Designing a nanobody against a Microvirga DUF3168 protein

How does a binder grip a surface where charged and oily side chains lie close together? On this DUF3168 domain-containing protein from Microvirga, the site spans strands and loops that mix acidic and basic groups with leucine, valine and tyrosine. Covering the oily parts risks stripping water from the charges, which then need other partners.

Target: MSDPSLALQGAIVAALKALGTPAGANVFDRVPDSNPFPRITVGGGQSVPVDEDCYEGTESTIQIDAWSREVGFPQVKQIASAIRARFHNGDLTLSGHTLELMKIETIAYERDSDGLTSRARIQLRALTQPKD

Starting nanobody: QVQLQESGGGLVQTGGSLRLSCKASGRSFDNYAMAWSRQAPGKQREFVASISWNGRITYYSGSVKGRFTVSRDNAKETVYLQMNDLKPEDSAVYYCAALKSLRPSRNLNRYDYWGRGTQVTVSS

A model of the two together, with the target as the first chain:
């Protein structure tokens, strides 16, 4: 069985590191003990099969978060804007899969419970097919 | 939620052309795949064409492929159906529909929002 989640996570992390945001290479699925700021985190995501009309594919939702301790929201908005520009209607090369469609569905800004950290919470959706 | 209003229907001779428009109002038109369907009197609603949120994927029924073209302009929040080489069999009320999904569907039951329809009549 071909599950796109590993290929998507890897490609998304690589694209985020290459993007040149203030977060730089601080792109993680598990935040290291050093807890660097600014940073981007990539959630595990959720995937649902799309099997209809002679189409067999998978639609995935992946959460990407940007985190900053700069004053206010400008830095997380800068990072989120770059993420949107890269991924909204964008492309990725995936191992074992073809990316059909991708979009940024929502971006929400919030202050973390510590009162010091700003967060941009980004929902990405992708439609993929396995390569055969 | 999105509200849909079709326009551009009318009377046309066999072999003629019409362009239908479907104007959307509401939030985030670019989150929706769109479809056109049609229903003639005494017949079941029939899939005509559909288009992905960004326009890159389109589907057509066999009866219209090569004659009809679906397109969209997200800045104008409008989907279009260009109908060429019209035949009397194309006479129907045409409806547009919206589905919150990346990929369009040929299954009309998937579409959550529907317009009021526009009449197309093709005469001999």
């Amino acid at each position: 069985m071909s599950d796109p989640s590993l290929a998507l996570q890897g490609a998304i992390v690589a694209a985020l590191k290459a993007l040149g945001t203030p977060a730089g290479a601080n792109v993680f699925d598990r935040v290291p003990d050093s807890n660097p700021f600014p940073r981007i985190t990539v959630g595990g995501g959720q995937s649902v099969p799309v099997d209809e009309d002679c189409y067999e594919g998978t639609e995935s939702t992946i959460q990407i978060d940007a985190w900053s301790r700069e004053v206010g929201f400008p830095q997380v908005k800068q990072i989120a804007s770059a993420i949107r520009a890269r991924f909204h209607n964008g492309d990725l090369t995936l191992s074992g899969h073809t990316l059909e469609l991708m979009k940024i569905e929502t971006i929400a800004y919030e202050r973390d419970s510590d009162g010091l950290t700003s967060r941009a919470r980004i929902q990405l959706r992708a439609l993929t097919q396995p390569k055969d | 939620q999105v509200q849909l209003q079709e326009s551009g229907g009318g009377l046309v001779q066999t072999g003629g052309s019409l362009r239908l428009s479907c104007k959307a109002s509401g939030r985030s038109f670019d989150n929706y795949a769109m479809a056109w369907s049609r229903q003639a009197p005494g017949k079941q609603r029939e899939f005509v064409a559909s288009i992905s949120w960004n326009g890159r994927i389109t589907y057509y029924s066999g009866s219209v492929k090569g004659r009809f073209t679906v397109s969209r302009d997200n800045a104008k929040e409008t989907v279009y159906l260009q109908m060429n080489d019209l035949k009397p069999e194309d006479s129907a009320v045409y409806y547009c529909a919206a589905l919150k999904s990346l990929r369009p569907s040929r299954n009309l039951n998937r579409y959550d929002y529907w317009g009021r329809g526009t009449q197309v009549t093709v005469s001999s």

Every structure here, and every effect on binding, comes from computation and not from experiment. Residues are numbered sequentially along each chain, not by an antibody scheme. All mutations are made in the nanobody, and each design is compared with the parent sequence, the best so far.

1. How does serine in place of Ile57, a CDR2 residue resting on the target's Leu101, alter the interaction? The predicted interaction is diminished. No reliable pose emerges, perhaps because a small polar side chain cannot cover an oily patch.

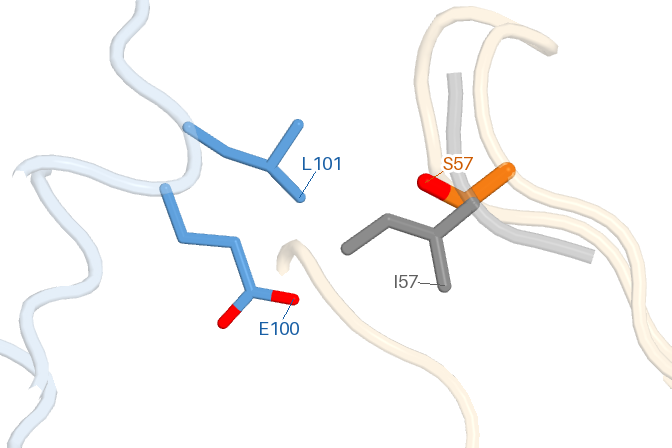
Serine in place of Ile57 near target Glu100 and Leu101, with the old side chain gray, the new one orange and target residues blue. Here and below, any dashes link polar atoms that lie close in one sampled model; the description keeps to bonds found in a majority of the models.

2. Leu102 in CDR3 lies against target Glu59, Leu101, Lys103, Arg125 and Ala126. Is it true that tyrosine in its place would outperform the parent sequence? False, it is predicted to underperform. The complex is not confidently modelled, and the larger, rigid ring may not fit among so many neighbours.

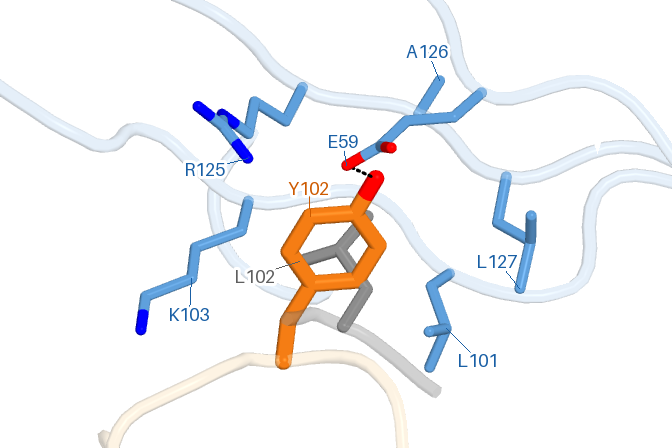
Tyrosine in place of Leu102, with target Glu59, Leu101, Lys103 and Arg125.

3. What follows from aspartate in place of Trp53, whose CDR2 ring meets target His88, Asn89 and Lys103? Probably weaker engagement. The binding pose becomes uncertain, suggesting that a possible charge pair with the lysine cannot replace a broad ring.

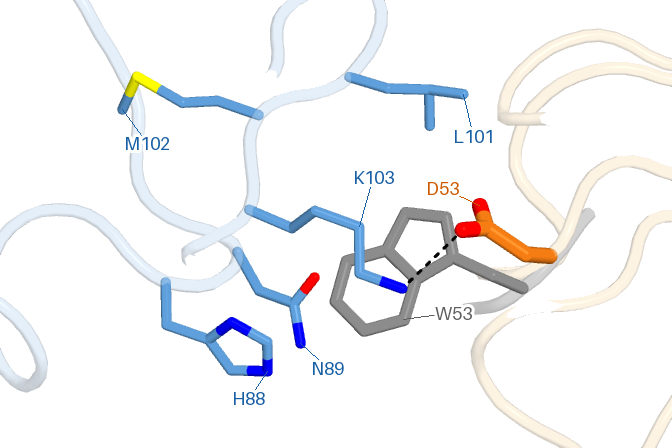
Aspartate in place of Trp53, with target His88, Asn89 and Lys103.

4. How does leucine in place of Asn107, which only grazes target Glu52 from CDR3, affect the interaction? It leaves the predicted interaction essentially unaltered. Leucine finds no lasting contact, so this side chain seems peripheral.

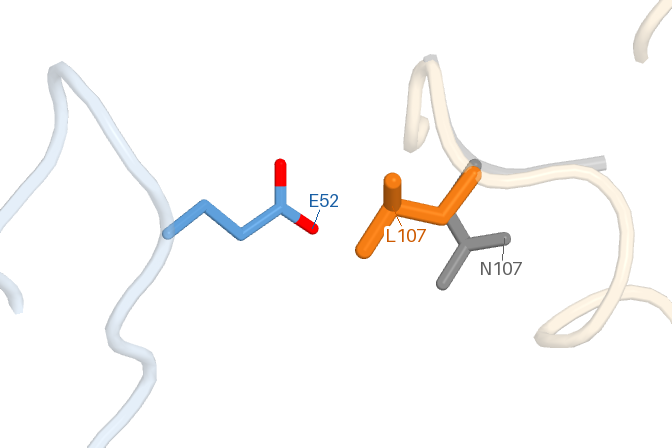
Leucine in place of Asn107, with target Glu52.

5. Would leucine in place of Trp53, the ring against target His88, Asn89 and Lys103, beat the parent sequence? No, it is expected to do worse. Again no dependable pose appears, so oiliness alone seems insufficient without tryptophan's size and flat shape.

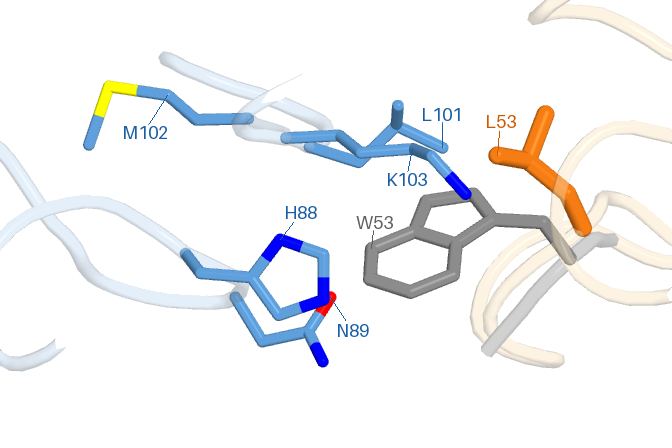
Leucine in place of Trp53, with target His88, Asn89 and Lys103.

6. Arg110 in CDR3 forms a salt bridge with target Glu52. What does serine in its place mean for engagement? Probably no real change. Serine makes no stable contact, and the nanobody's Arg103 also loses its bridge to that glutamate. These charge pairs may barely repay the cost of shedding water.

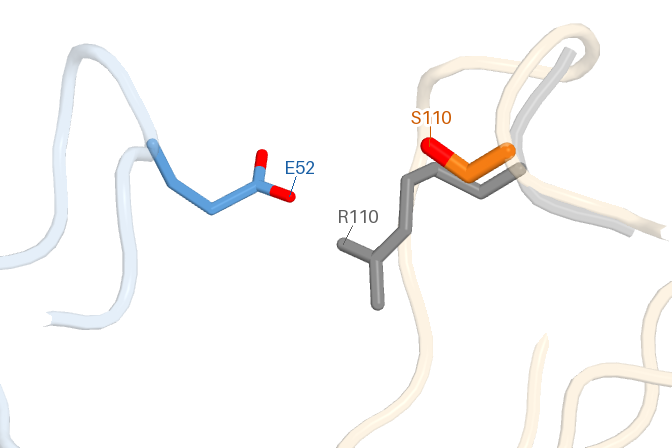
Serine in place of Arg110, with target Glu52.

7. How does proline in place of Leu102, nestled among target Glu59, Leu101, Lys103, Arg125 and Ala126, change the interaction? The computed interaction is diminished. No trustworthy pose results. Proline is shorter and constrains the backbone, and together with the tyrosine design this suggests a position that is particular about shape.

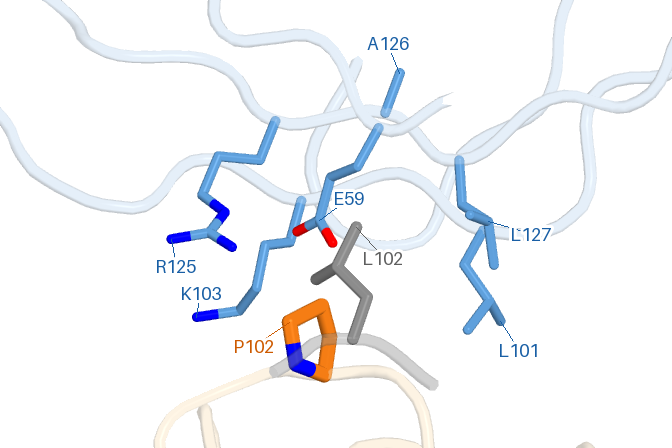
Proline in place of Leu102, laid onto the parent's pose, with target Glu59, Leu101, Lys103 and Arg125.

8. Arg106 in CDR3 just brushes target Asp53. Would threonine in its place outperform the parent sequence? No, the two are predicted to roughly tie. Threonine keeps no regular contact. The nanobody's Ser101 gains a hydrogen bond to target Glu59 while its Arg103 loses the bridge to target Glu52, changes that may offset each other.

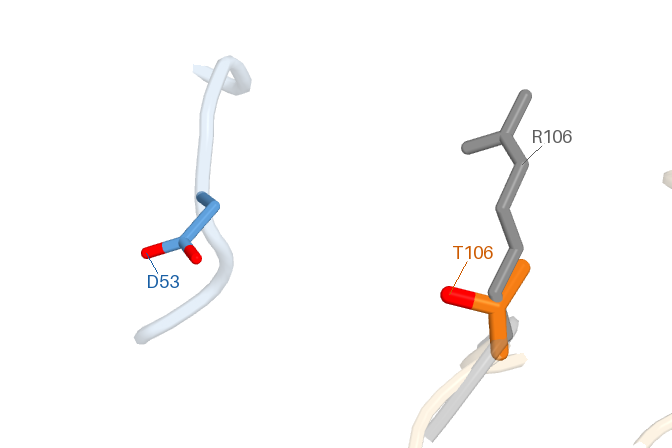
Threonine in place of Arg106, with target Asp53.

9. Arg103 in CDR3 pairs with target Glu52 and leans on target Tyr55 and Leu127. What is the consequence of histidine in its place? Probably much stronger engagement, and this design becomes the parent sequence. Histidine keeps both packing partners, adds target Val50 and hydrogen-bonds to Glu52. The nanobody's Leu102 now reaches Leu127, and its Arg106 takes over from Arg110 in bridging to Glu52, adding a backbone hydrogen bond. A compact ring with a polar edge appears to suit this oily patch beside an acid.

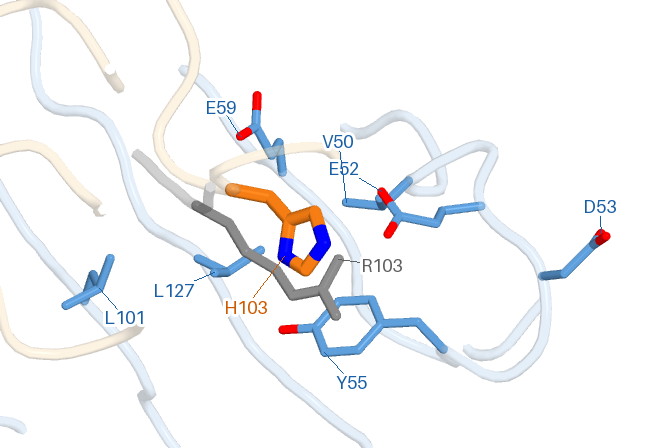
Histidine in place of Arg103, with target Val50, Glu52, Tyr55 and Leu127.

10. How does histidine in place of Lys100, a CDR3 residue salt-bridged to target Glu105, alter the interaction? The predicted interaction is enhanced, and the mutation is carried forward. Histidine hydrogen-bonds to the glutamate, and the nanobody's Asn31 in CDR1 now settles against it too. With target Arg125 nearby, a largely neutral ring may fit better than a positive charge.

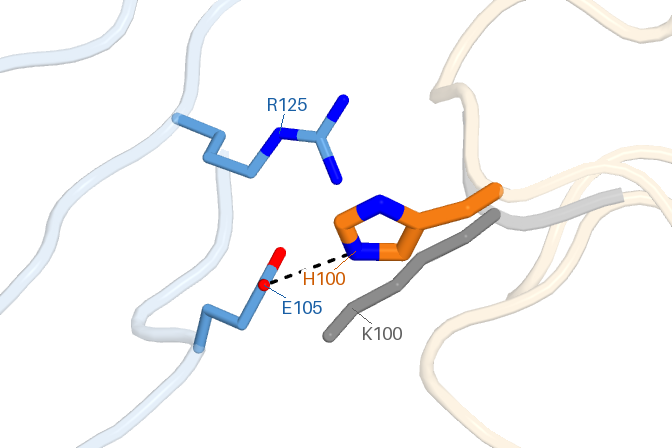
Histidine in place of Lys100, with target Glu105 and Arg125.

11. Would arginine in place of Tyr59, a CDR2 residue in slight contact with target Tyr55, outperform the parent sequence? No, it is predicted to underperform. Arginine does form a salt bridge with target Glu52, so the contacts alone do not explain the decline.

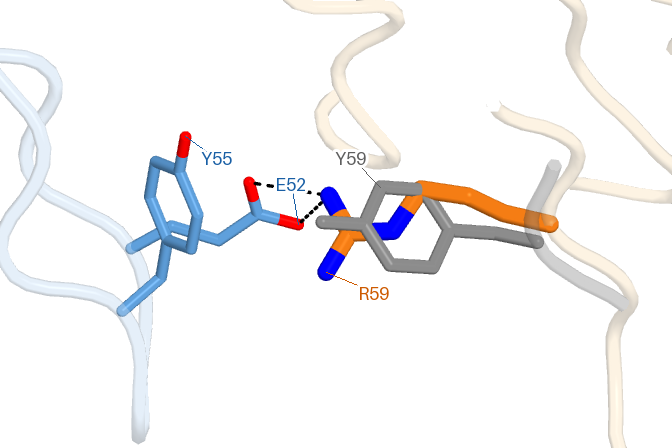
Arginine in place of Tyr59, with target Glu52 and Tyr55.

12. Arg106 now holds target Glu52 by charge, packing and a backbone hydrogen bond, and also bonds to the backbone of target Asp53, while Arg110 skims target Asp51. What follows from asparagine in place of Arg106 together with methionine in place of Arg110? Probably much weaker engagement. No convincing pose remains. Losing the newly engaged Arg106 is a plausible cause, but the mutations are not separated, and both remove positive charge near an acidic loop.

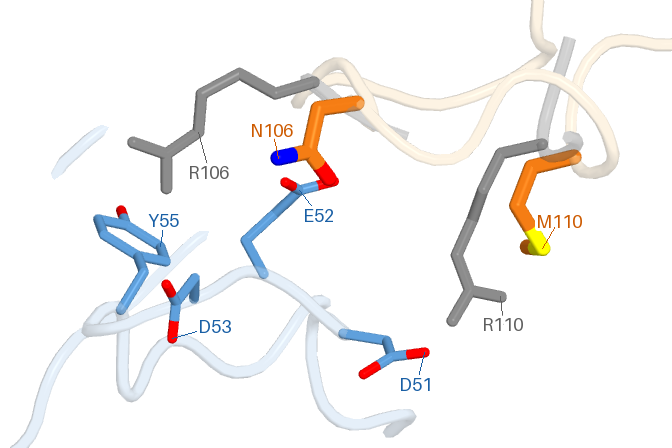
Asparagine in place of Arg106 and methionine in place of Arg110, with target Asp51, Glu52 and Asp53.

13. How does glycine in place of His103, which contacts target Val50, Tyr55 and Leu127 and bonds to target Glu52, affect the interaction? The modelled interaction is greatly diminished. Glycine only grazes target Leu101 and Leu127, and the nanobody's Leu102 slips off Leu127. A new salt bridge from its Asp30 to target Lys103 apparently cannot compensate for the missing ring.

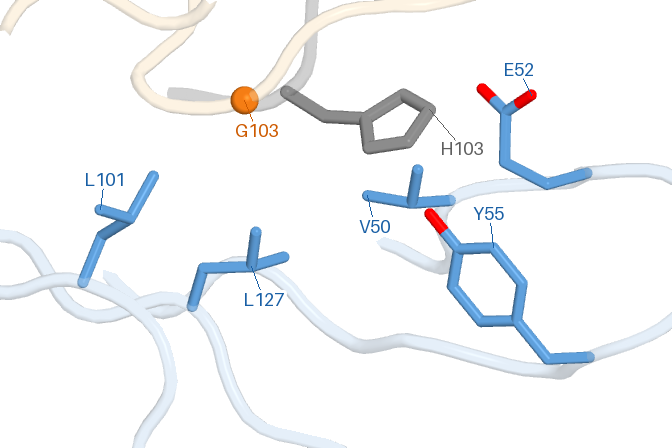
Glycine in place of His103, with target Val50, Glu52, Tyr55 and Leu127.

14. Is it true that leucine in place of Ile57, which sits on target Leu101, would beat the parent sequence? False, the prediction is about a tie. Leucine makes only faint contact with target Glu100 and Leu127. Given the serine result, oily bulk may matter more here than the exact contact.

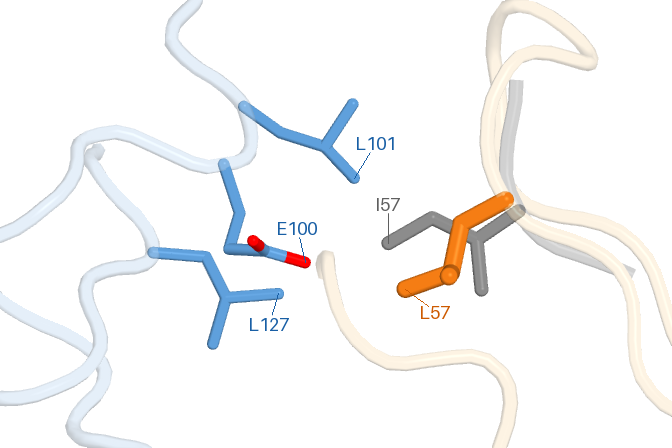
Leucine in place of Ile57, with target Glu100, Leu101 and Leu127.

15. In CDR3, Ser105 hydrogen-bonds to target Glu52 and Arg110 skims target Asp51. What comes of histidine in place of Ser105 plus asparagine in place of Arg110? Probably little change in engagement. Histidine lightly meets target Val50, Asp51 and Glu52, and asparagine stays at the edge of Asp51. The serine's bond seems dispensable, unless the mutations cancel out.

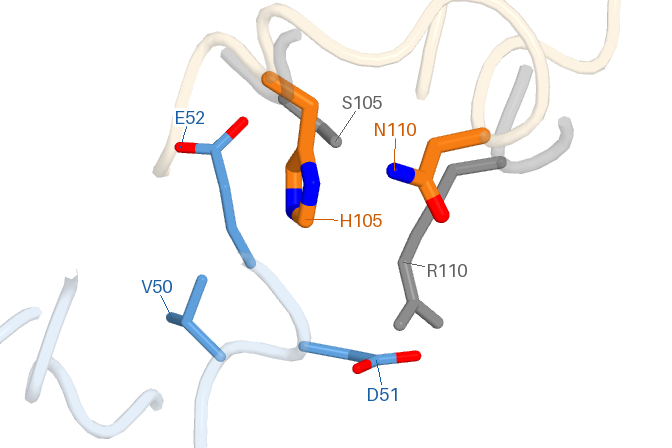
Histidine in place of Ser105 and asparagine in place of Arg110, with target Val50, Asp51 and Glu52.

16. How does leucine in place of Trp53, still against target His88, Asn89 and Lys103, alter the interaction in the current parent sequence? The predicted interaction is sharply diminished. Leucine shifts to target Leu101, which the nanobody's Ile57 leaves. Although its Tyr59 gains contact with target Glu52, its Asn54 and His103 lose their hydrogen bonds to target Asn89 and Glu52, respectively. Tryptophan seems to position the wider interface.

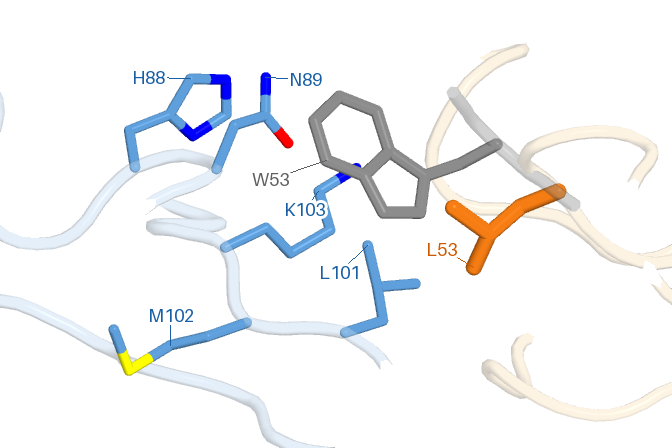
Leucine in place of Trp53, with target His88, Asn89, Leu101 and Lys103.

17. His100 bonds to target Glu105, while His103 bonds to target Glu52 and touches target Val50, Tyr55 and Leu127. Would aspartate in place of His100 with arginine in place of His103 outperform the parent sequence? No, it is expected to fall far short. Aspartate pairs with target Arg125 but sits near the like charge of Glu105, which the nanobody's Asn31 leaves. Arginine bridges to Glu52 and loses Val50, while the nanobody's Arg106 loses its bonds to Glu52. The reversal undoes the large gain of design 9, and repulsion may add to the cost.

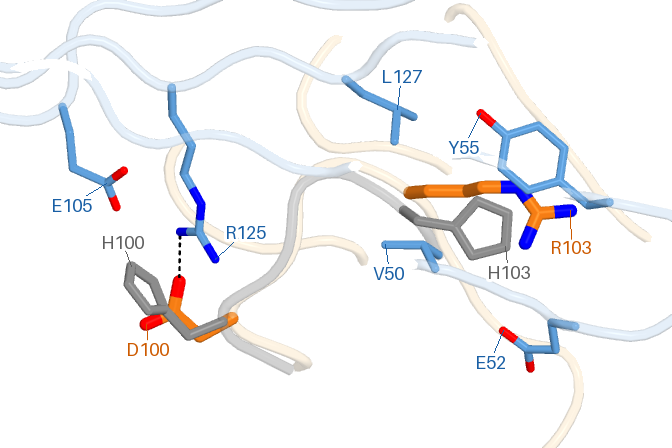
Aspartate in place of His100 and arginine in place of His103, with target Glu52, Tyr55, Glu105 and Arg125.

18. Arg56 in CDR2 lies on target Leu101, and Ser105 bonds to target Glu52. What results from lysine in place of Arg56 together with phenylalanine in place of Ser105? Probably stronger engagement, and both mutations are kept. Lysine retains Leu101, while phenylalanine covers target Val50 and Glu52. The nanobody's His100 gains packing against target Arg125, and its Asn107 a backbone hydrogen bond to Glu52. The added ring could explain the gain, but neither mutation is tested alone.

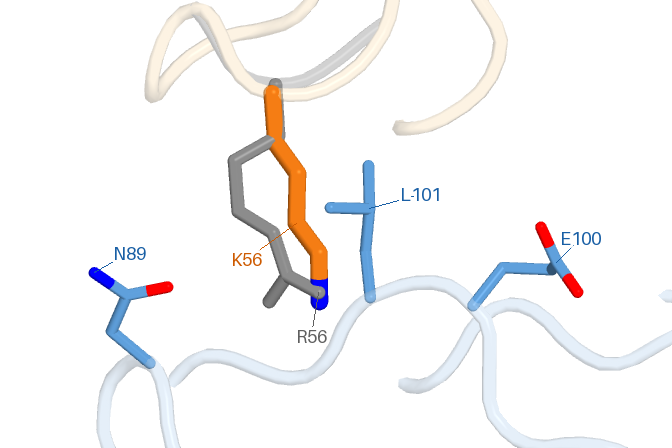
Lysine in place of Arg56, with target Asn89, Glu100 and Leu101.

Design 18 is the best overall, carrying Lys56, His100, His103 and Phe105. Its interface is confidently modelled, and it is predicted to bind far better than the starting nanobody.

Final nanobody: QVQLQESGGGLVQTGGSLRLSCKASGRSFDNYAMAWSRQAPGKQREFVASISWNGKITYYSGSVKGRFTVSRDNAKETVYLQMNDLKPEDSAVYYCAALHSLHPFRNLNRYDYWGRGTQVTVSS

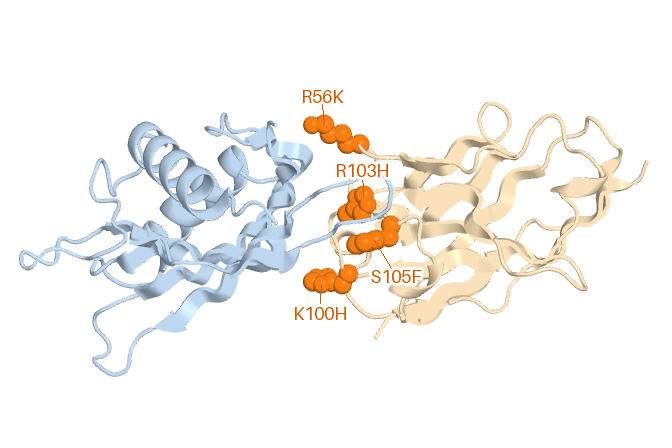
The final complex, with the target pale blue, the nanobody pale orange and side chains that differ from the start as orange spheres.

What does this target want from a binder? The predictions favor well-fitted packing, led by three nanobody positions: a broad tryptophan at 53 against target His88, Asn89 and Lys103, leucine at 102 against the target's strands, and histidine at 103 covering target Val50, Tyr55 and Leu127 while bonding to Glu52. They also favor an oily side chain at 57 and histidine at 100 beside target Glu105 and Arg125. With less certainty, they support Arg106 on the acidic loop and the pairing of Lys56 with Phe105, while the side chains at 107 and 110 appear tolerant.

They argue against shrinking the side chains at 53 or 103, putting tyrosine or proline at 102, using serine at 57 and, tentatively, placing an acid next to target Glu105. Salt bridges are not worth adding for their own sake, since both single mutations predicted to improve binding trade one for a ring that can hydrogen-bond.